Reading the interface of a nanobody with a muconolactone isomerase domain

The binder covers a helix, the edge of the neighbouring sheet and an adjoining loop on a muconolactone isomerase domain-containing protein from Chloroflexota. This surface mixes hydrophobic side chains with glutamine, arginines and exposed backbone. Every structure here is computed, and everything said about binding is a prediction rather than a measurement.

Target: MRMMLVIQFDPQHLEAMSALIPKEQEHIRELMSKGIVEAIYVSADRTVVWLIMKGESKEQLEQELSAFPLYPYMKTQFIPLV

Starting nanobody: QVQLQESGGGLVQAGGSLRLSCAASGRTDSIDAMGWFRQAPGKEREFVATVSRDGILTVYADFVKGRFTLSRDNAKNMVYLQMNSLKPEDTAVYYCGAANFLLDFIFGNDADYWGQGTQVTVSS

A model of the two together, with the target as the first chain:
Amino acid sequence: MRMMLVIQFDPQHLEAMSALIPKEQEHIRELMSKGIVEAIYVSADRTVVWLIMKGESKEQLEQELSAFPLYPYMKTQFIPLV
Amino acid sequence: QVQLQESGGGLVQAGGSLRLSCAASGRTDSIDAMGWFRQAPGKEREFVATVSRDGILTVYADFVKGRFTLSRDNAKNMVYLQMNSLKPEDTAVYYCGAANFLLDFIFGNDADYWGQGTQVTVSS
């Protein structure tokens, strides 16, 4: 199944998030290598991030989301895709 | 330090194509991300696309909608932006940027290095 993950961050936490960027990038790279994340899009003003995710179930994808280093700073929504 | 030099801008009619190039030189060992931003008159600089050194992380702005393709030649320290189906709204100065991490482009840390920009003008 495929889902779109919509992510927004609170800009007041950008400094704290900056320390986690290396680990976050490594995690995303791993998920893309496994085919769990198929694509990444960003709004032109960089306030919204979209991930196209593929997995066996919504529950699996929610578990993958919770493992992102930046997860505590994310506001997220899953949208089903075909 | 790192120097970035853009080329390939110009004037093109709507529906046309251009290919932008960016050459990186200097101390490039720590640079993982190269990419493109653009700025139209009176507007803030906008993210266009970025790619990691290994090519696994490639991120496009939503407005691109498949019209632009970013590619990277690590042997030449080059990044290319192929722009197809150009619209008047794509008129802007296009800047090459480079950063230690790709996510620095995304989370409010701008690129660590910028080129001088190349003008793209799309006439109707």

Numbering runs sequentially along each chain, without an antibody scheme. Edits are always to the binder, and each variant is compared with the baseline, the best design so far.

1. Q: What does D32->F/L57->N do, in CDR1 and CDR2? A: It is predicted to be strongly deleterious, leaving no reliable pose. In the baseline, binder D32 hydrogen-bonds to target Q25 and forms a salt bridge with R29, while binder L57 rests on target Q25, I28, R29 and M32. Phenylalanine cannot make those polar bonds, and asparagine suits a greasy patch poorly, but either edit could be responsible.

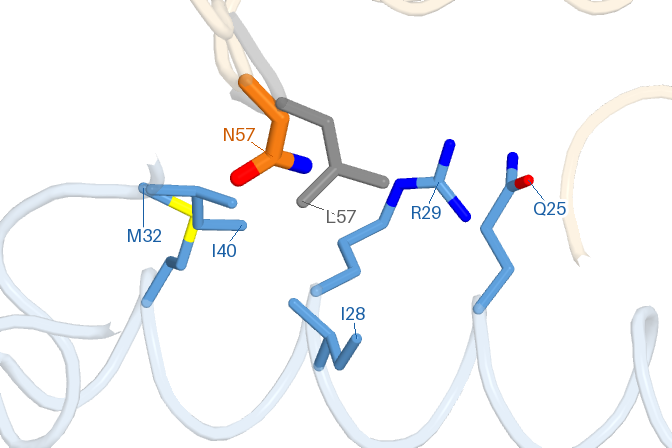
L57->N is overlaid on the earlier pose near target Q25, I28, R29, M32 and I40, with the old side chain gray, the new one orange and target residues blue. Here and below, any dashes link polar atoms that lie close in one sampled model; some don't hold up in repeat predictions, and the text doesn't count them.

2. Q: How does N109->S in CDR3 fare? A: It is predicted to be neutral, and the baseline stays. The asparagine only grazes target S18, I21 and R46, and serine makes no lasting contact, so there seems little to lose.

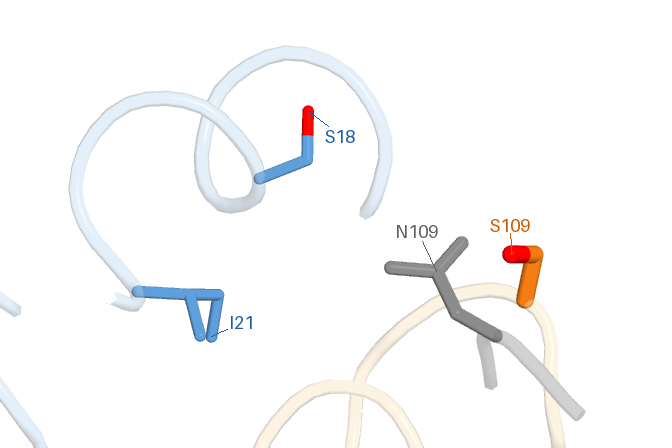
N109->S is shown beside target S18 and I21.

3. Q: What follows from T58->F in CDR2? A: A predicted gain makes this the new baseline. Threonine only brushes target I40, whereas phenylalanine reaches target M32, and binder Y60 adds a backbone hydrogen bond with I40. An aromatic ring suits methionine's flexible, nonpolar side chain and may help seat the binder along the sheet edge.

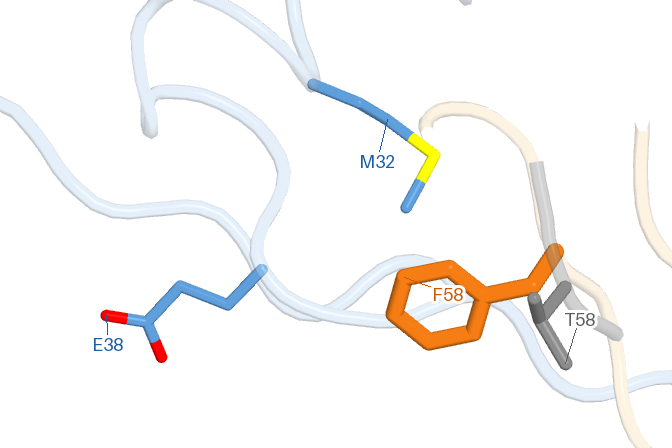
T58->F is shown with target M32 and E38.

4. Q: What does the charge reversal D110->K in CDR3 do? A: Predicted affinity hardly moves, so the edit is dropped. The salt bridge with target R46 disappears, and lysine finds no stable partner. Binder F105 loses its backbone bond to R46 and L57 leaves target M32, while binder N109 settles against R46 and D62 against target V42. The bridge appears dispensable, perhaps because these shifts compensate.

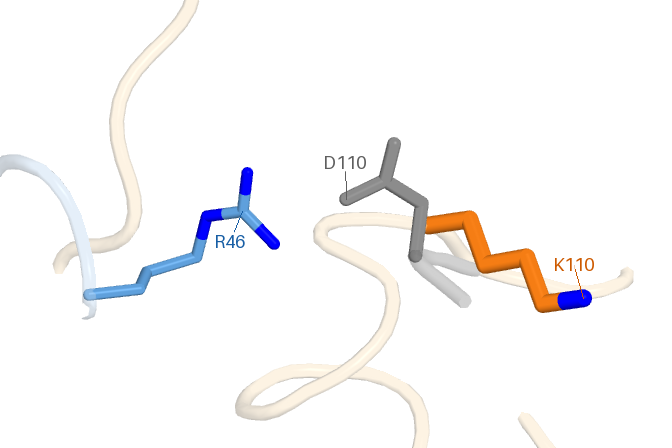
D110->K is shown near target R46.

5. Q: How does L57->I in CDR2 compare? A: It is expected to enhance affinity and is carried forward. In the current baseline, leucine touches target Q25, I28 and M32. Isoleucine keeps these and also reaches R29, suggesting that branching nearer the backbone fits this helix face better at the same size.

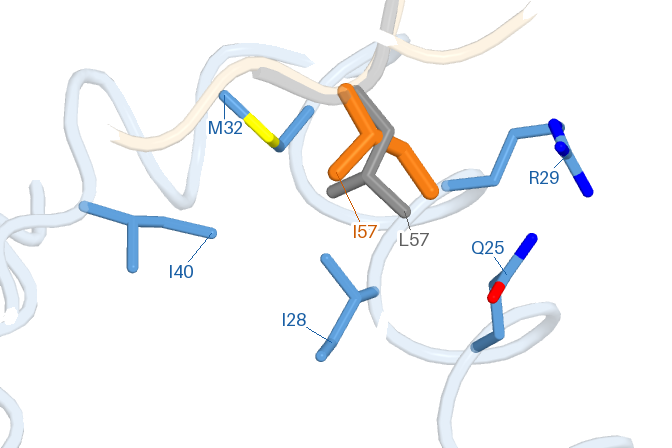
L57->I is shown among target Q25, I28, R29, M32 and I40.

6. Q: What about L102->N in CDR3? A: The result is a large predicted loss, with no dependable binding pose. Binder L102 hydrogen-bonds to target Q25 through its backbone, which asparagine could also do. The contacts therefore do not explain the loss, though leucine may support the loop's shape.

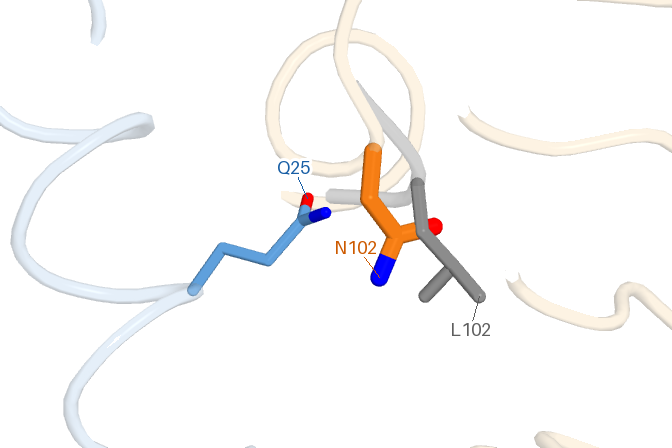
L102->N is overlaid on the earlier pose beside target Q25.

7. Q: What happens with V59->F/G108->L, in CDR2 and CDR3? A: The pair is expected to reduce affinity sharply, and the binder cannot be placed with confidence. Binder V59 lies against target I40 and V42, while G108 skims target R46. Both edits add bulk, so crowding is plausible at either site.

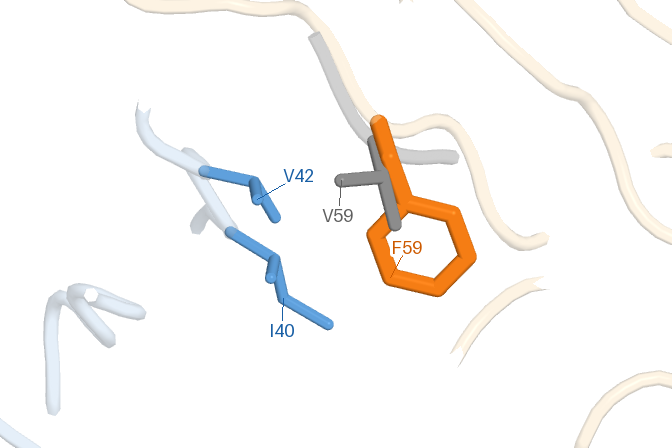
V59->F is overlaid on the earlier pose near target I40 and V42.

8. Q: What is the effect of L103->D in CDR3? A: It is predicted to be deleterious. Leucine lies across target I21, E24, Q25 and I28, with a backbone hydrogen bond to Q25, whereas aspartate keeps only I21. Binder D32 also loses its bonds to Q25 and R29, and I57 leaves Q25, although I106 gains a backbone bond to target R46. A short, charged group probably cannot fill leucine's place, especially beside acidic E24.

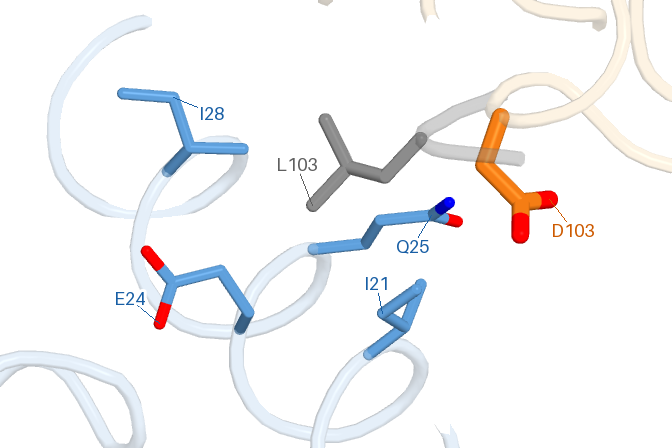
L103->D is shown with target I21, E24, Q25 and I28.

9. Q: Where does F101->L in CDR3 lead? A: It is predicted to be beneficial and becomes the baseline. Phenylalanine touches target I21, P22 and Q25, while leucine touches only P22. Reduced contact does not itself explain a gain, but the smaller side chain may let the loop sit more comfortably.

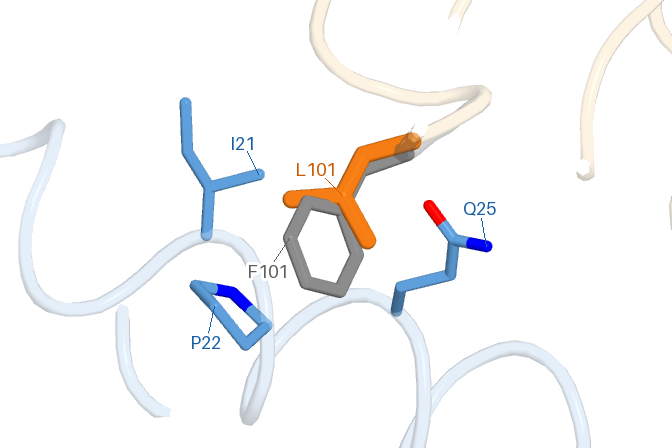
F101->L is shown beside target I21, P22 and Q25.

10. Q: What does I56->V in CDR2 change? A: The predicted effect is neutral, and the baseline keeps isoleucine. Valine retains target R29 and M32 but gives up S33, so isoleucine's extra carbon seems to contribute little.

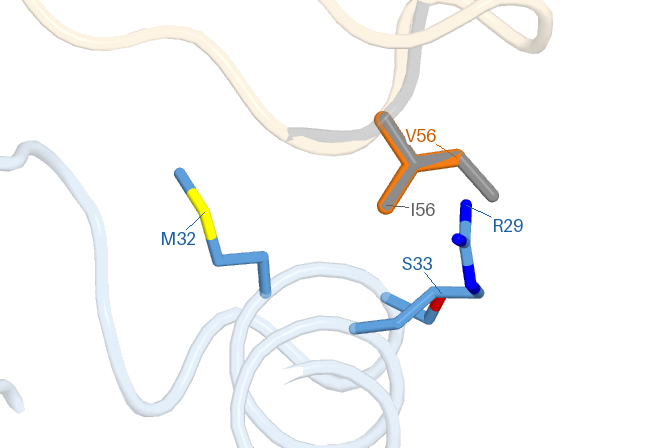
I56->V is shown with target R29, M32 and S33.

11. Q: How does L102->F fare? A: It brings a large predicted loss. Phenylalanine keeps the backbone bond to target Q25 and adds packing against that residue, but binder I57 loses Q25 and L101 loses target P22. The ring may displace its neighbours. Together with the asparagine result, this suggests that the loop needs leucine's particular shape.

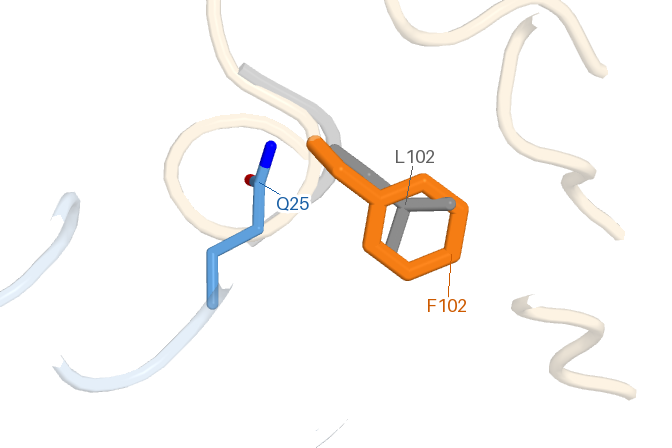
L102->F is shown next to target Q25.

12. Q: What comes of L103->I? A: It is predicted to be strongly deleterious. In this baseline, leucine contacts target E24, Q25 and I28. Isoleucine trades I28 for I21 and loses the backbone bond to Q25. Binder I57, F58 and F63 part from target Q25, M32 and A44 respectively, despite new contacts from binder D54 to R29 and N109 to R46. Like aspartate, isoleucine misses both I28 and the Q25 bond, so shape appears to matter beyond hydrophobicity.

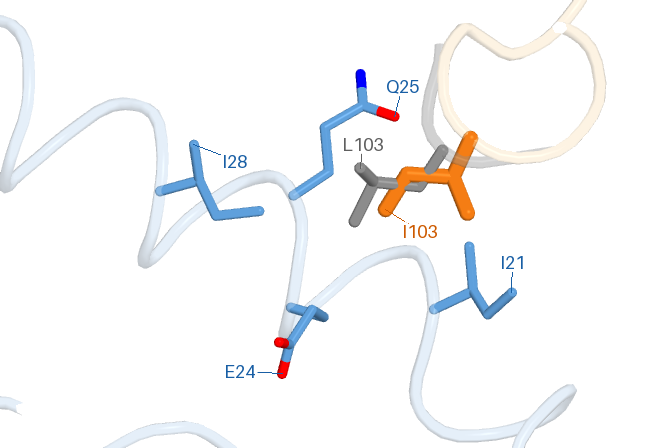
L103->I is shown among target I21, E24, Q25 and I28.

13. Q: What does I57->G do? A: Affinity is expected to fall steeply, and no trustworthy pose emerges. Glycine removes the side chain that spans target Q25, I28, R29 and M32, probably leaving a gap and loosening CDR2.

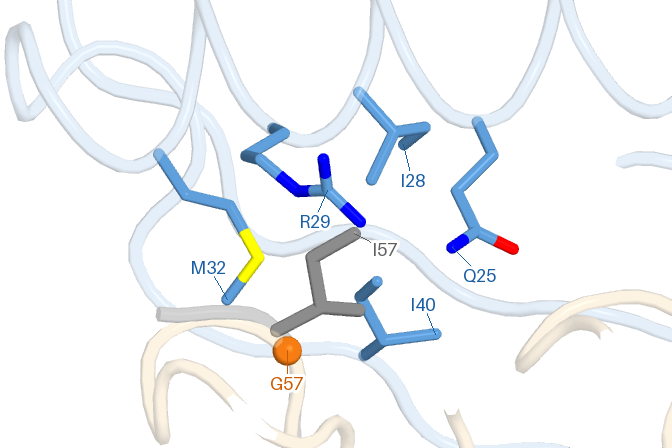
I57->G is overlaid on the earlier pose near target Q25, I28, R29, M32 and I40.

14. Q: How does I56->V/G108->S compare? A: The pair gives a predicted gain, and both edits enter the baseline. Valine here keeps target R29, M32 and S33, and serine, like glycine, only grazes target R46. Binder I106 gains a backbone bond to R46 and N109 leans against it, while binder F47, V59 and F63 lose target R46, V42 and A44 respectively. Since I56->V alone is neutral, serine or the combination probably accounts for the gain, perhaps by steadying CDR3.

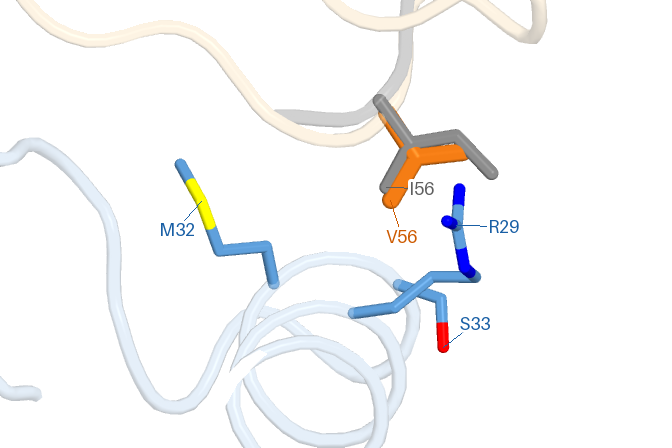
The I56->V edit is shown with target R29, M32 and S33.

15. Q: What is the outcome of V59->Y? A: It is expected to reduce affinity greatly, with no credible pose remaining. Valine sits against target I40, beside the backbone pairing between binder and sheet. A ring probably does not fit there, which also agrees with the variant containing V59->F.

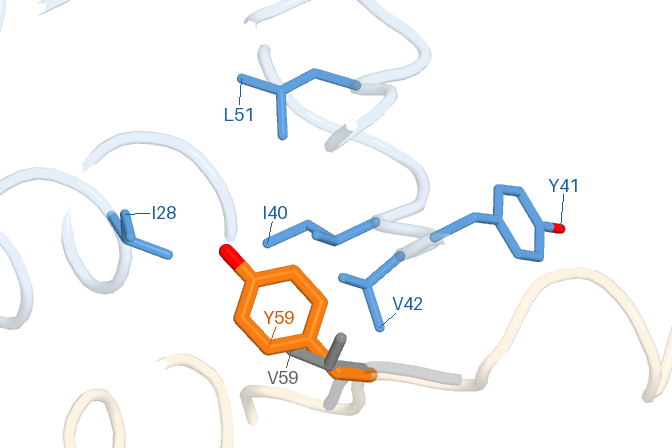
V59->Y is overlaid on the earlier pose near target I28, I40, Y41, V42 and L51.

16. Q: What happens with I57->Y/L103->A? A: A large predicted loss follows, and the binder's placement becomes uncertain. Both original side chains meet target Q25 and I28, from CDR2 and CDR3 respectively. Tyrosine may overfill its site and alanine may leave a hollow, but their effects cannot be separated.

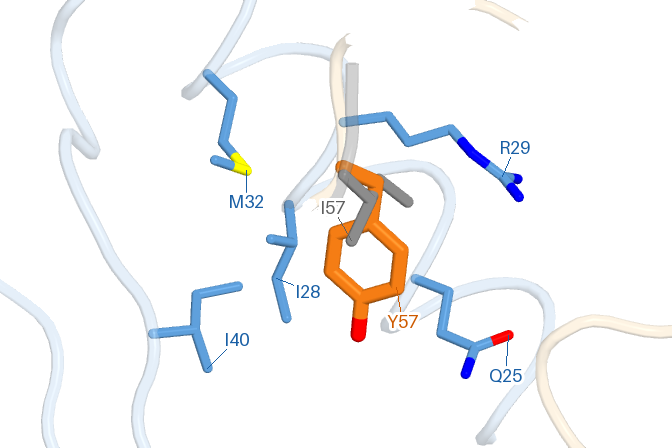
I57->Y is shown with target Q25, I28, R29, M32 and I40.

17. Q: What does D32->S/F107->W do, in CDR1 and CDR3? A: It is predicted to be highly deleterious and yields no convincing pose. Serine cannot replace binder D32's salt bridge with target R29 and may miss Q25. Tryptophan may be too large for the hydrophobic pocket of target F9, M17, I21 and L70 that binder F107 occupies. Neither edit is tested alone.

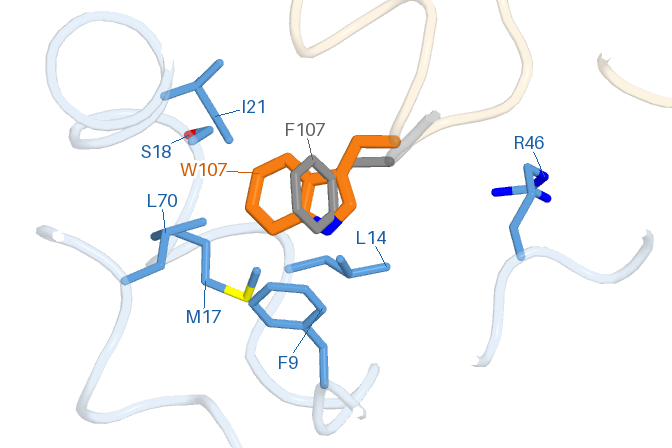
F107->W is overlaid on the earlier pose near target F9, L14, M17, S18, I21, R46 and L70.

The best design carries I56->V/L57->I/T58->F/F101->L/G108->S. It shows a large predicted gain over the start, and its interface is modelled with confidence.

Final nanobody: QVQLQESGGGLVQAGGSLRLSCAASGRTDSIDAMGWFRQAPGKEREFVATVSRDGVIFVYADFVKGRFTLSRDNAKNMVYLQMNSLKPEDTAVYYCGAANLLLDFIFSNDADYWGQGTQVTVSS

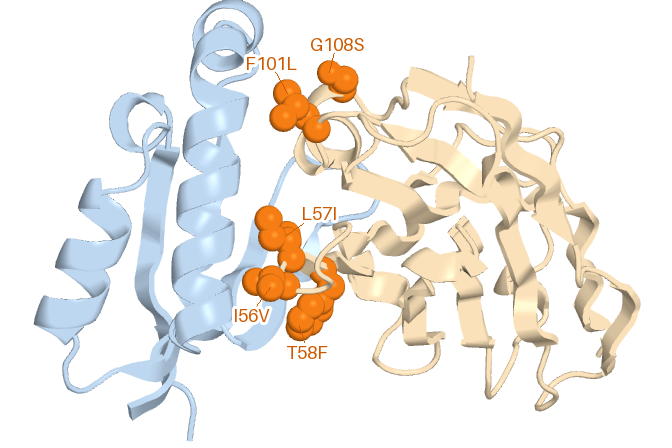
The final complex shows the target in pale blue, the binder in pale orange and the side chains that differ from the start as orange spheres.

On this target, the predictions favor closely fitting hydrophobic side chains along the helix from I21 to S33. In the binder, that means isoleucine at 57, phenylalanine at 58 against target M32, valine or isoleucine at 56, and leucines at 101, 102 and 103, the last two bonding to target Q25 through their backbone. At the sheet edge, they favor a compact valine at 59, with binder Y60 and D62 making backbone bonds to target I40 and V42.

The best model also keeps binder D32 and D54 paired with target R29, and F107 in its pocket, though none is tested alone. Near target R46, serine at 108 accompanies a predicted gain, while 109 and 110 tolerate the edits tried. The predictions argue against aromatic bulk at 59 or 102, removing the side chain at 57, and replacing leucine at 102 or 103, even with another hydrophobic residue.